# Reshaping a nanobody against an excisionase family protein

The target is an excisionase family DNA binding protein from Microbacterium natoriense. The site of interest spans helices and neighboring loops, including the chain's tail.

Target sequence: MNDDNRQGQLPIDLPGLPRLFTIPQLAEYFGVSVRTVEGWNSRGGGPRSVKIGRHVRYTEDSIREYLASRSVT

Starting nanobody (VHH): QVQLQESGGGLVQAGGSLRLSCAASGTIDKIVSMGWYRQAPGKEREFVATINWEGITNYADSVKGRFTISRDNAKNTVYLQMNSLKPEDTAVYYCAVRGVLELYSRYWGQGTQVTVSS

Co-folded model of the target and the binder:
Amino acid sequence: MNDDNRQGQLPIDLPGLPRLFTIPQLAEYFGVSVRTVEGWNSRGGGPRSVKIGRHVRYTEDSIREYLASRSVT
Amino acid sequence: QVQLQESGGGLVQAGGSLRLSCAASGTIDKIVSMGWYRQAPGKEREFVATINWEGITNYADSVKGRFTISRDNAKNTVYLQMNSLKPEDTAVYYCAVRGVLELYSRYWGQGTQVTVSS
């Protein structure tokens, strides 16, 4: 009984899944508050963002590059 | 793969305390975050608390001030100290872990029952 883990709830390559993370999605992934991610955007820190119109987004590559640059244990 | 071993659940009176533990083992040694979720009968699983690799914590509003999450990095173990328990905290508590490679999913434990009697 698993909702969204590797044991079979989500196929790896679902068509139509976004390749861009929103601020709330990034916050959930890193286990921080939305306010923390918003702080990164205003004061620096966190993964590189891109702007699509007026919306801030994060690519998978920027997330992986950020994690590689940190001492994640 | 990753195995999660939860412990510490049980029956407790309102106002009491419990401490949950979850140890992660297997081939995961780069953990982005660890946390706890809970599911009461007939309800959706809800977020309780997380701690990330930098020690930053995040809590659901309903548990702030009563629950404390902590982590032992050397053991890949996360703890949830639950104080001032209320009957509304009754649920199955699930440990969850995100590794650096799991952008869209988490590893889940089997759950441990917490029952708070009035």
């Amino acid at each position: 009984m698993n909702d969204d883990n590797r044991q079979g709830q989500l196929p790896i390559d679902l068509p139509g899944l976004p390749r861009l993370f929103t601020i709330p999605q990034l916050a959930e992934y890193f286990g921080v508050s939305v306010r923390t991610v918003e702080g990164w955007n205003s004061r620096g820190g966190g993964p590189r963002s891109v702007k699509i119109g007026r919306h801030v987004r994060y690519t998978e590559d920027s997330i992986r590059e950020y994690l590689a640059s940190r001492s994640v244990t | 793969q990753v195995q999660l071993q939860e412990s510490g659940g049980g029956l407790v009176q309102a106002g009491g305390s419990l401490r949950l533990s979850c140890a992660a083992s297997g081939t995961i040694d780069k953990i982005v975050s660890m946390g706890w979720y809970r599911q009461a009968p007939g309800k959706e699983r809800e977020f309780v608390a997380t701690i990330n690799w930098e020690g930053i914590t995040n809590y659901a509003d309903s548990v702030k001030g009563r629950f404390t999450i902590s982590r032992d990095n050397a053991k890949n173990t996360v703890y949830l100290q639950m104080n001032s328990l209320k009957p509304e905290d009754t649920a199955v508590y699930y440990c969850a872990v995100r590794g650096v490679l799991e952008l869209y999913s988490r590893y889940w434990g089997q759950g441990t029952q917490v029952t708070v009697s009035s």

Every structure and binding outcome here is computed rather than measured. Residues are numbered sequentially along each chain, not by an antibody scheme. Each step makes replacements in the template, the best nanobody so far.

## 1. I31V+N58Y

I31 in CDR1 shares a backbone hydrogen bond with target T73, while N58 in CDR2 rests against target S33. Does I31V+N58Y give the target a stronger partner?

No, a weaker one is predicted, and the template stays. No reliable bound arrangement emerges, so contacts cannot explain why.

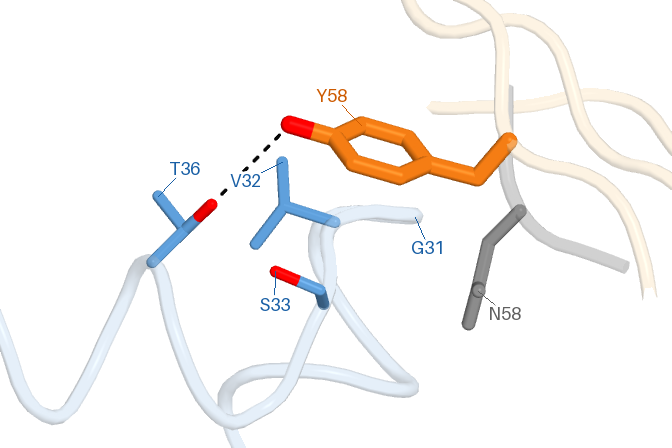
N58Y near target G31, V32, S33 and T36, with the old side chain gray, the new one orange and the target blue. Dashes in these pictures mark polar contacts in a single prediction; the text follows the consensus of the predictions, so the two can differ.

## 2. Y104W

Y104 in CDR3 lies against target F21 and hydrogen-bonds to target E60. Does Y104W hurt binding?

No, it is predicted to help greatly, and becomes the template. Tryptophan keeps the E60 bond and covers target R19, L20 and F21, probably burying more surface with its larger ring system. Binder S33 and Y37 gain hydrogen bonds to target Y29 and E28, respectively.

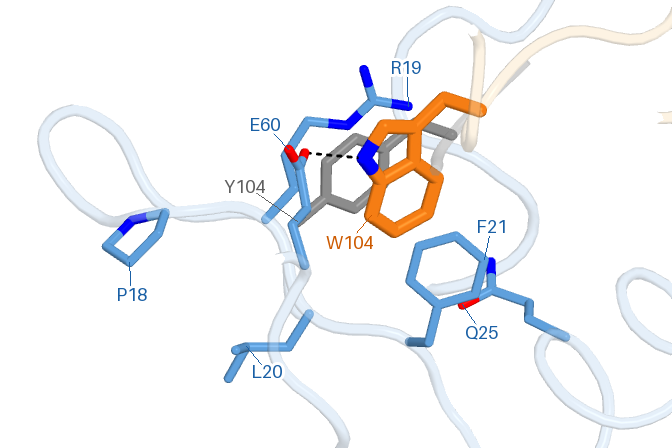
Y104W beside target R19, L20, F21 and E60.

## 3. S33T+L101S

Binder S33 in CDR1 hydrogen-bonds to target Y29's backbone, and the backbone of L101 in CDR3 bonds to target R64. Is S33T+L101S likely to be harmful?

No, the pair is predicted to be beneficial and is carried forward. T33 bonds to the backbone of target Y29, F30 and G31, while S101 keeps the R64 bond. Threonine's methyl may steady its hydroxyl, though either replacement could be responsible.

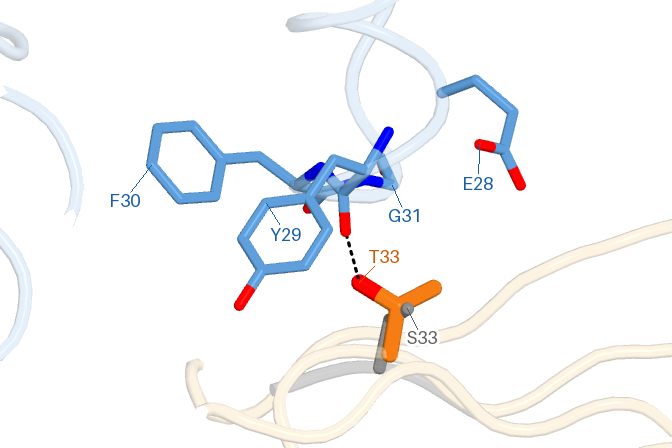
S33T beside target Y29, F30 and G31.

## 4. W104N

Binder W104 covers target R19, L20 and F21 and bonds to target E60. Does W104N make a stronger partner?

No, a far weaker one in the model, so tryptophan stays. Asparagine offers only a hydrogen bond to target R19, and seems too small to cover this patch.

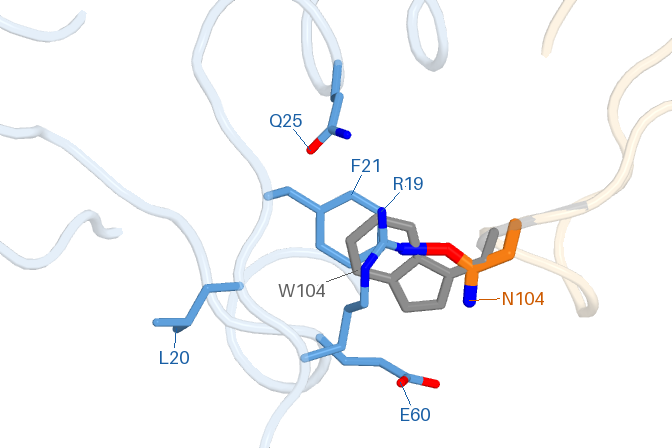
W104N beside target R19, L20, F21 and E60.

## 5. T33S+R106G

Binder T33 grips the target backbone from Y29 to G31, and R106 in CDR3 forms a salt bridge with target E28. Would T33S+R106G hurt binding?

Yes, predicted binding suffers badly, and the pair is dropped. Serine bonds only to target Y29, and glycine makes no lasting contact. Both losses plausibly matter.

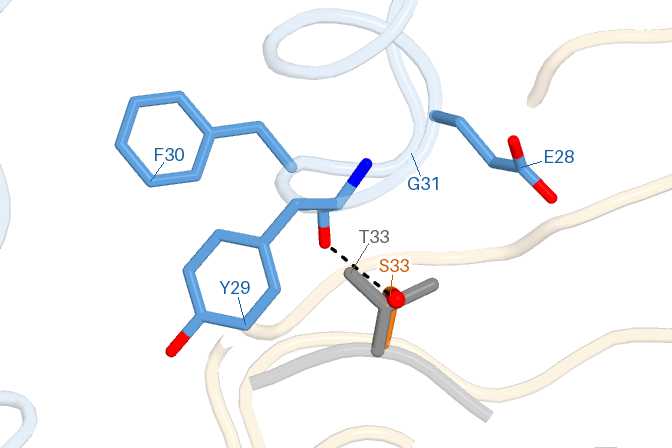
T33S beside target E28, Y29, F30 and G31.

## 6. I31V+N52R

Binder I31 now just grazes target V72, while N52 in CDR2 hydrogen-bonds to target F30's backbone. Is I31V+N52R likely to do harm?

Yes, severe harm is predicted, and the template stands. The model finds no dependable placement. Arginine may be too long for asparagine's spot, but its effect is not isolated.

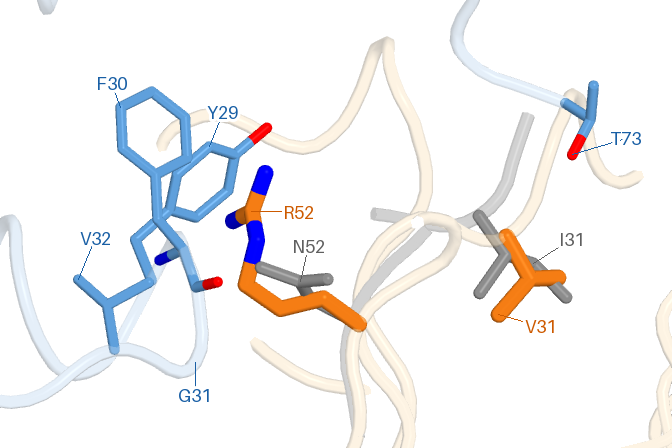
I31V+N52R laid onto the template's pose, near target Y29, F30, G31, V32 and T73.

## 7. V32M

Binder V32 in CDR1 nestles against target Y29, F30 and L67. Does V32M give the target a stronger partner?

No, a much weaker one is expected, so valine stays. Methionine touches the same residues, but neighboring binder T33 loses its bonds to the target backbone. The longer side chain may fit this hydrophobic patch only by shifting the loop.

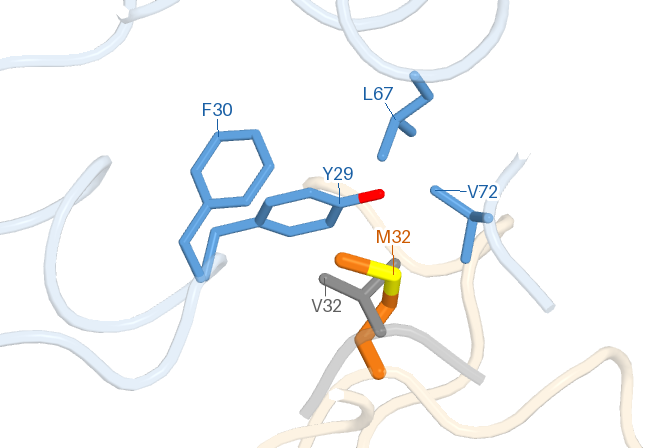
V32M among target Y29, F30, L67 and V72.

## 8. V32L+W53D

Binder V32 meets target Y29, F30 and L67, while W53 in CDR2 lies across target F30, Y66, R70 and V72. Does V32L+W53D hurt binding?

Yes, computed binding falls sharply, and neither is kept. Leucine loses L67, aspartate trades broad packing for a salt bridge with R70, and binder T33 again loses its bonds. The new charge pair apparently cannot offset these losses.

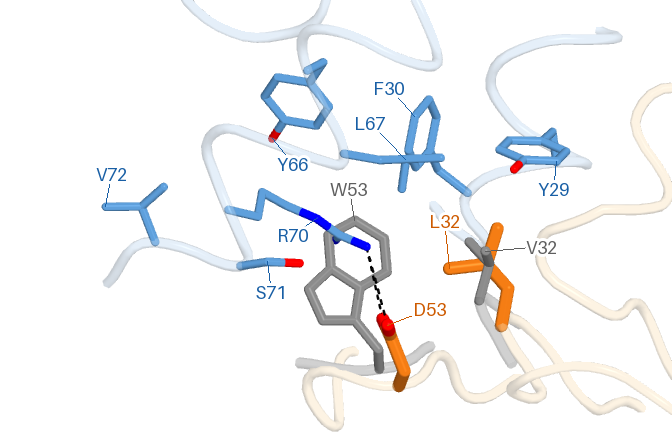
V32L+W53D near target Y29, F30, Y66, L67 and R70.

## 9. V32P

Binder V32 still sits against target Y29, F30 and L67. Is V32P likely to be harmful?

Yes, very harmful by prediction, and valine remains. Of those residues, proline reaches only Y29. Together with methionine and leucine, this suggests the patch needs valine's particular shape as well as its hydrophobicity.

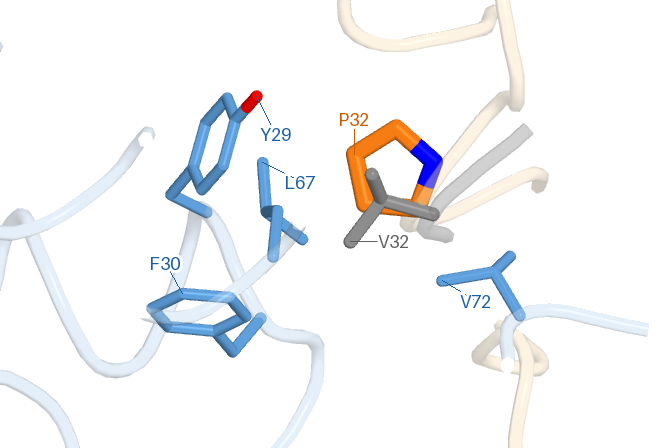
V32P among target Y29, F30, L67 and V72.

## 10. K30S+S105T

K30 in CDR1 leans on target V72 and T73, while S105 in CDR3 has no persistent target contact. Does K30S+S105T make a stronger partner?

Yes, a stronger one is predicted, and it becomes the template. S30 keeps both contacts and adds a hydrogen bond to target T73's backbone, while T105 remains unengaged. Binder W53 picks up target L67 and binder W104 picks up target Q25, though binder Y37 loses its bond to target E28. Securing the tail may help, but neither replacement is tested alone.

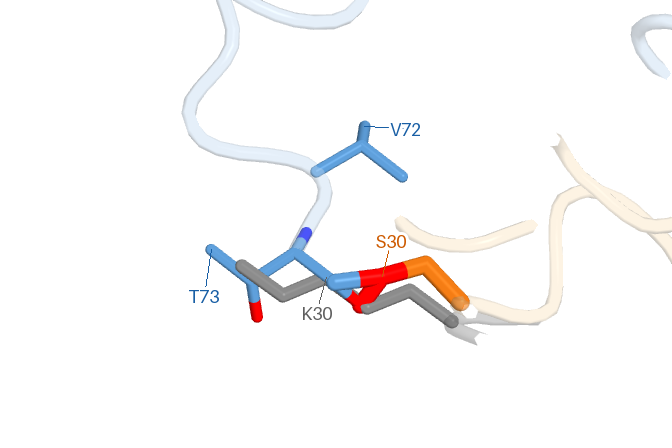
K30S beside target V72 and T73.

## 11. T33D+S101P

Binder T33 bonds to the target backbone from Y29 to G31, and binder S101's backbone bonds to target R64. Would T33D+S101P hurt binding?

Yes, modelled binding suffers greatly, and the pair is discarded. With no convincing complex, reasons are tentative: charged aspartate cannot donate a hydrogen bond as threonine's hydroxyl does, and proline lacks a backbone NH.

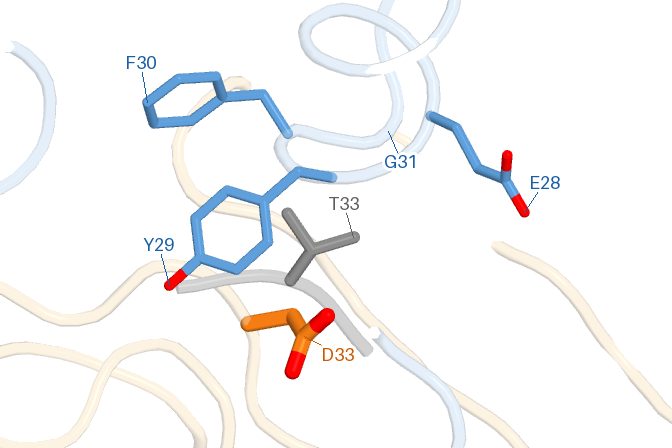
T33D near target E28, Y29, F30 and G31.

## 12. S30R+W104R

Binder S30 holds target V72 and T73, while binder W104 covers target R19, L20, F21 and Q25 and bonds to E60. Is S30R+W104R likely to do harm?

Yes, harm is predicted, and the template stays. R30 still touches the tail, now bonding to target V72's backbone. R104 forms a salt bridge with target E60 but rests only on F21, so lost aromatic coverage may again be the cost.

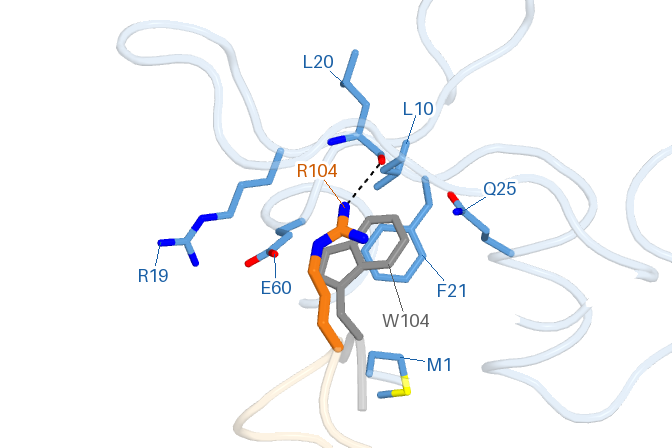
W104R near target R19, L20, F21, Q25 and E60.

## 13. R98M+S101E

R98 in CDR3 pairs with target E28 and lies against target Y29, while binder S101's backbone bonds to target R64. Does R98M+S101E give the target a stronger partner?

No, a far weaker one is computed, and it is set aside. The bound arrangement is uncertain, though methionine's inability to form a salt bridge may contribute.

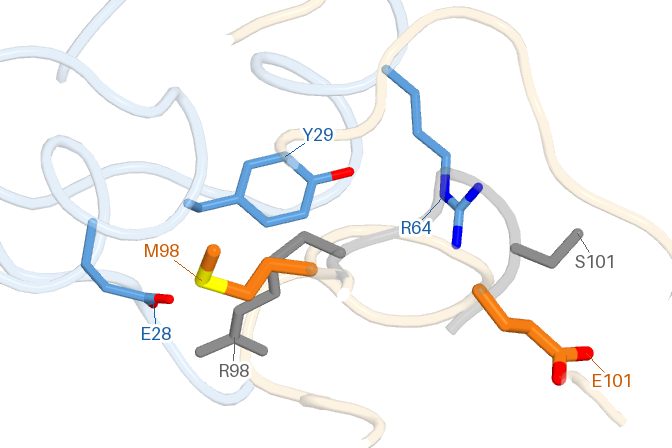
R98M+S101E laid onto the template's pose, near target E28, Y29 and R64.

## 14. N58I+G99P

Binder N58 only brushes target G31, V32 and S33, and the backbone of G99 in CDR3 bonds to target Y29. Does N58I+G99P hurt binding?

Yes, predicted binding suffers, and neither is kept. Isoleucine settles against target V32 and S33, and proline retains the Y29 bond. However, binder S101 loses its bond to target R64, perhaps because proline constrains CDR3.

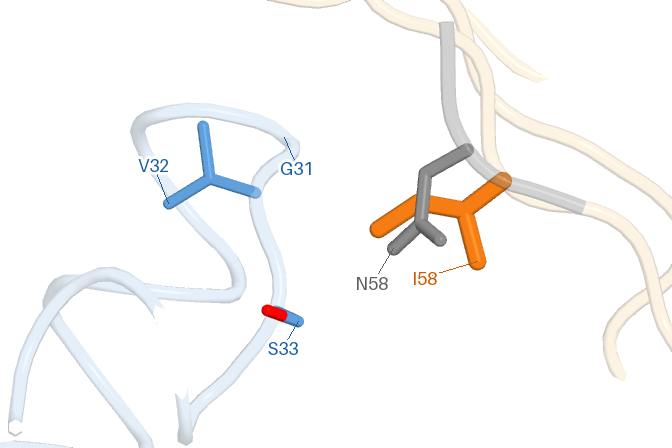
N58I beside target G31, V32 and S33.

## 15. D29I

D29 in CDR1 makes only glancing contact with target T73. Is D29I likely to be harmful?

Yes, the predicted harm is large, so aspartate stays. No trustworthy complex emerges, and so faint a contact does not explain the result.

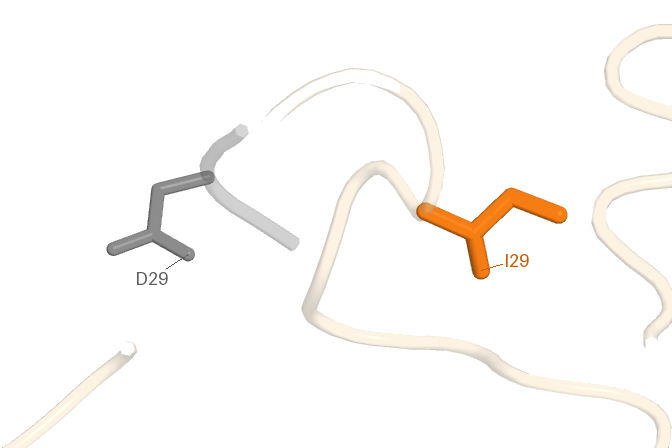
D29I laid onto the template's pose, with no target residue close enough to draw.

## 16. N52L+N58Q

Binder N52 bonds to target F30's backbone, while binder N58 skims target G31, V32 and S33. Does N52L+N58Q make a stronger partner?

No, a much weaker one is predicted, and the template holds. The placement is unreliable. Leucine's side chain cannot hydrogen-bond, so like arginine it may fail to reproduce asparagine's contact, though N58Q could also contribute.

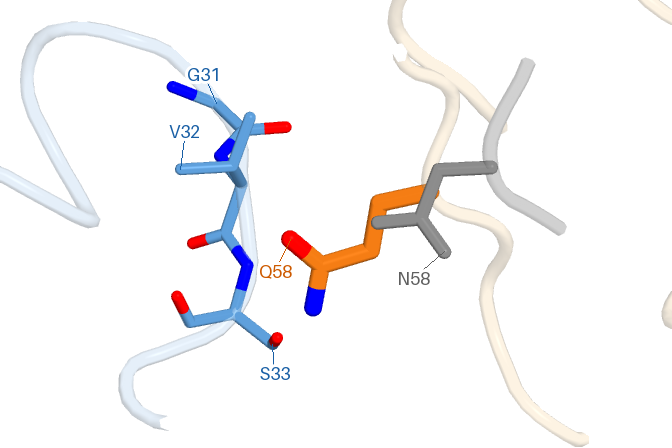
N58Q near target G31, V32 and S33.

## What this target wants

The best design carries K30S+S33T+L101S+Y104W+S105T. It has a confidently modelled interface and is predicted to bind far better than the start.

Final sequence: QVQLQESGGGLVQAGGSLRLSCAASGTIDSIVTMGWYRQAPGKEREFVATINWEGITNYADSVKGRFTISRDNAKNTVYLQMNSLKPEDTAVYYCAVRGVSELWTRYWGQGTQVTVSS

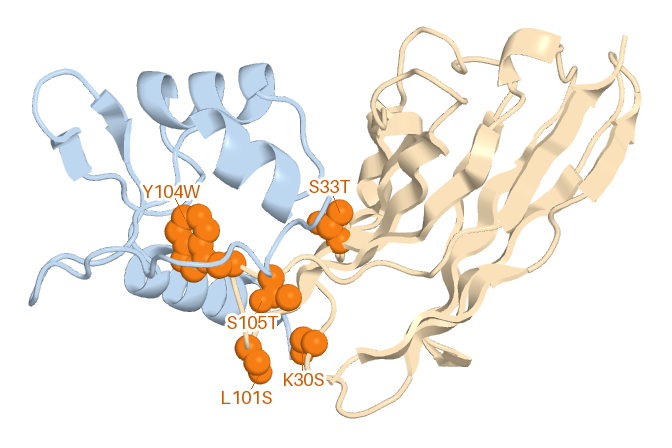
The final complex, with the target pale blue, the binder pale orange and the changed side chains as orange spheres.

The predictions favor well-fitted hydrophobic side chains: tryptophan at binder position 104 over target R19, L20 and F21, and compact valine at 32 against target Y29, F30 and L67. Single replacements support both. Binder W53 and L103 extend the packing, although L103 is never varied.

They also favor small polar residues that hydrogen-bond to the target's backbone, namely binder S30, T33 and N52, and arginines at 98 and 106 facing target E28. That evidence comes from paired replacements and is less certain. Binder E54, also unvaried, forms a salt bridge with target R70.

The predictions argue against trading either interface tryptophan for a salt bridge, putting proline at 32 or possibly 99 and 101, and swapping binder D29 for isoleucine, however peripheral that position looks.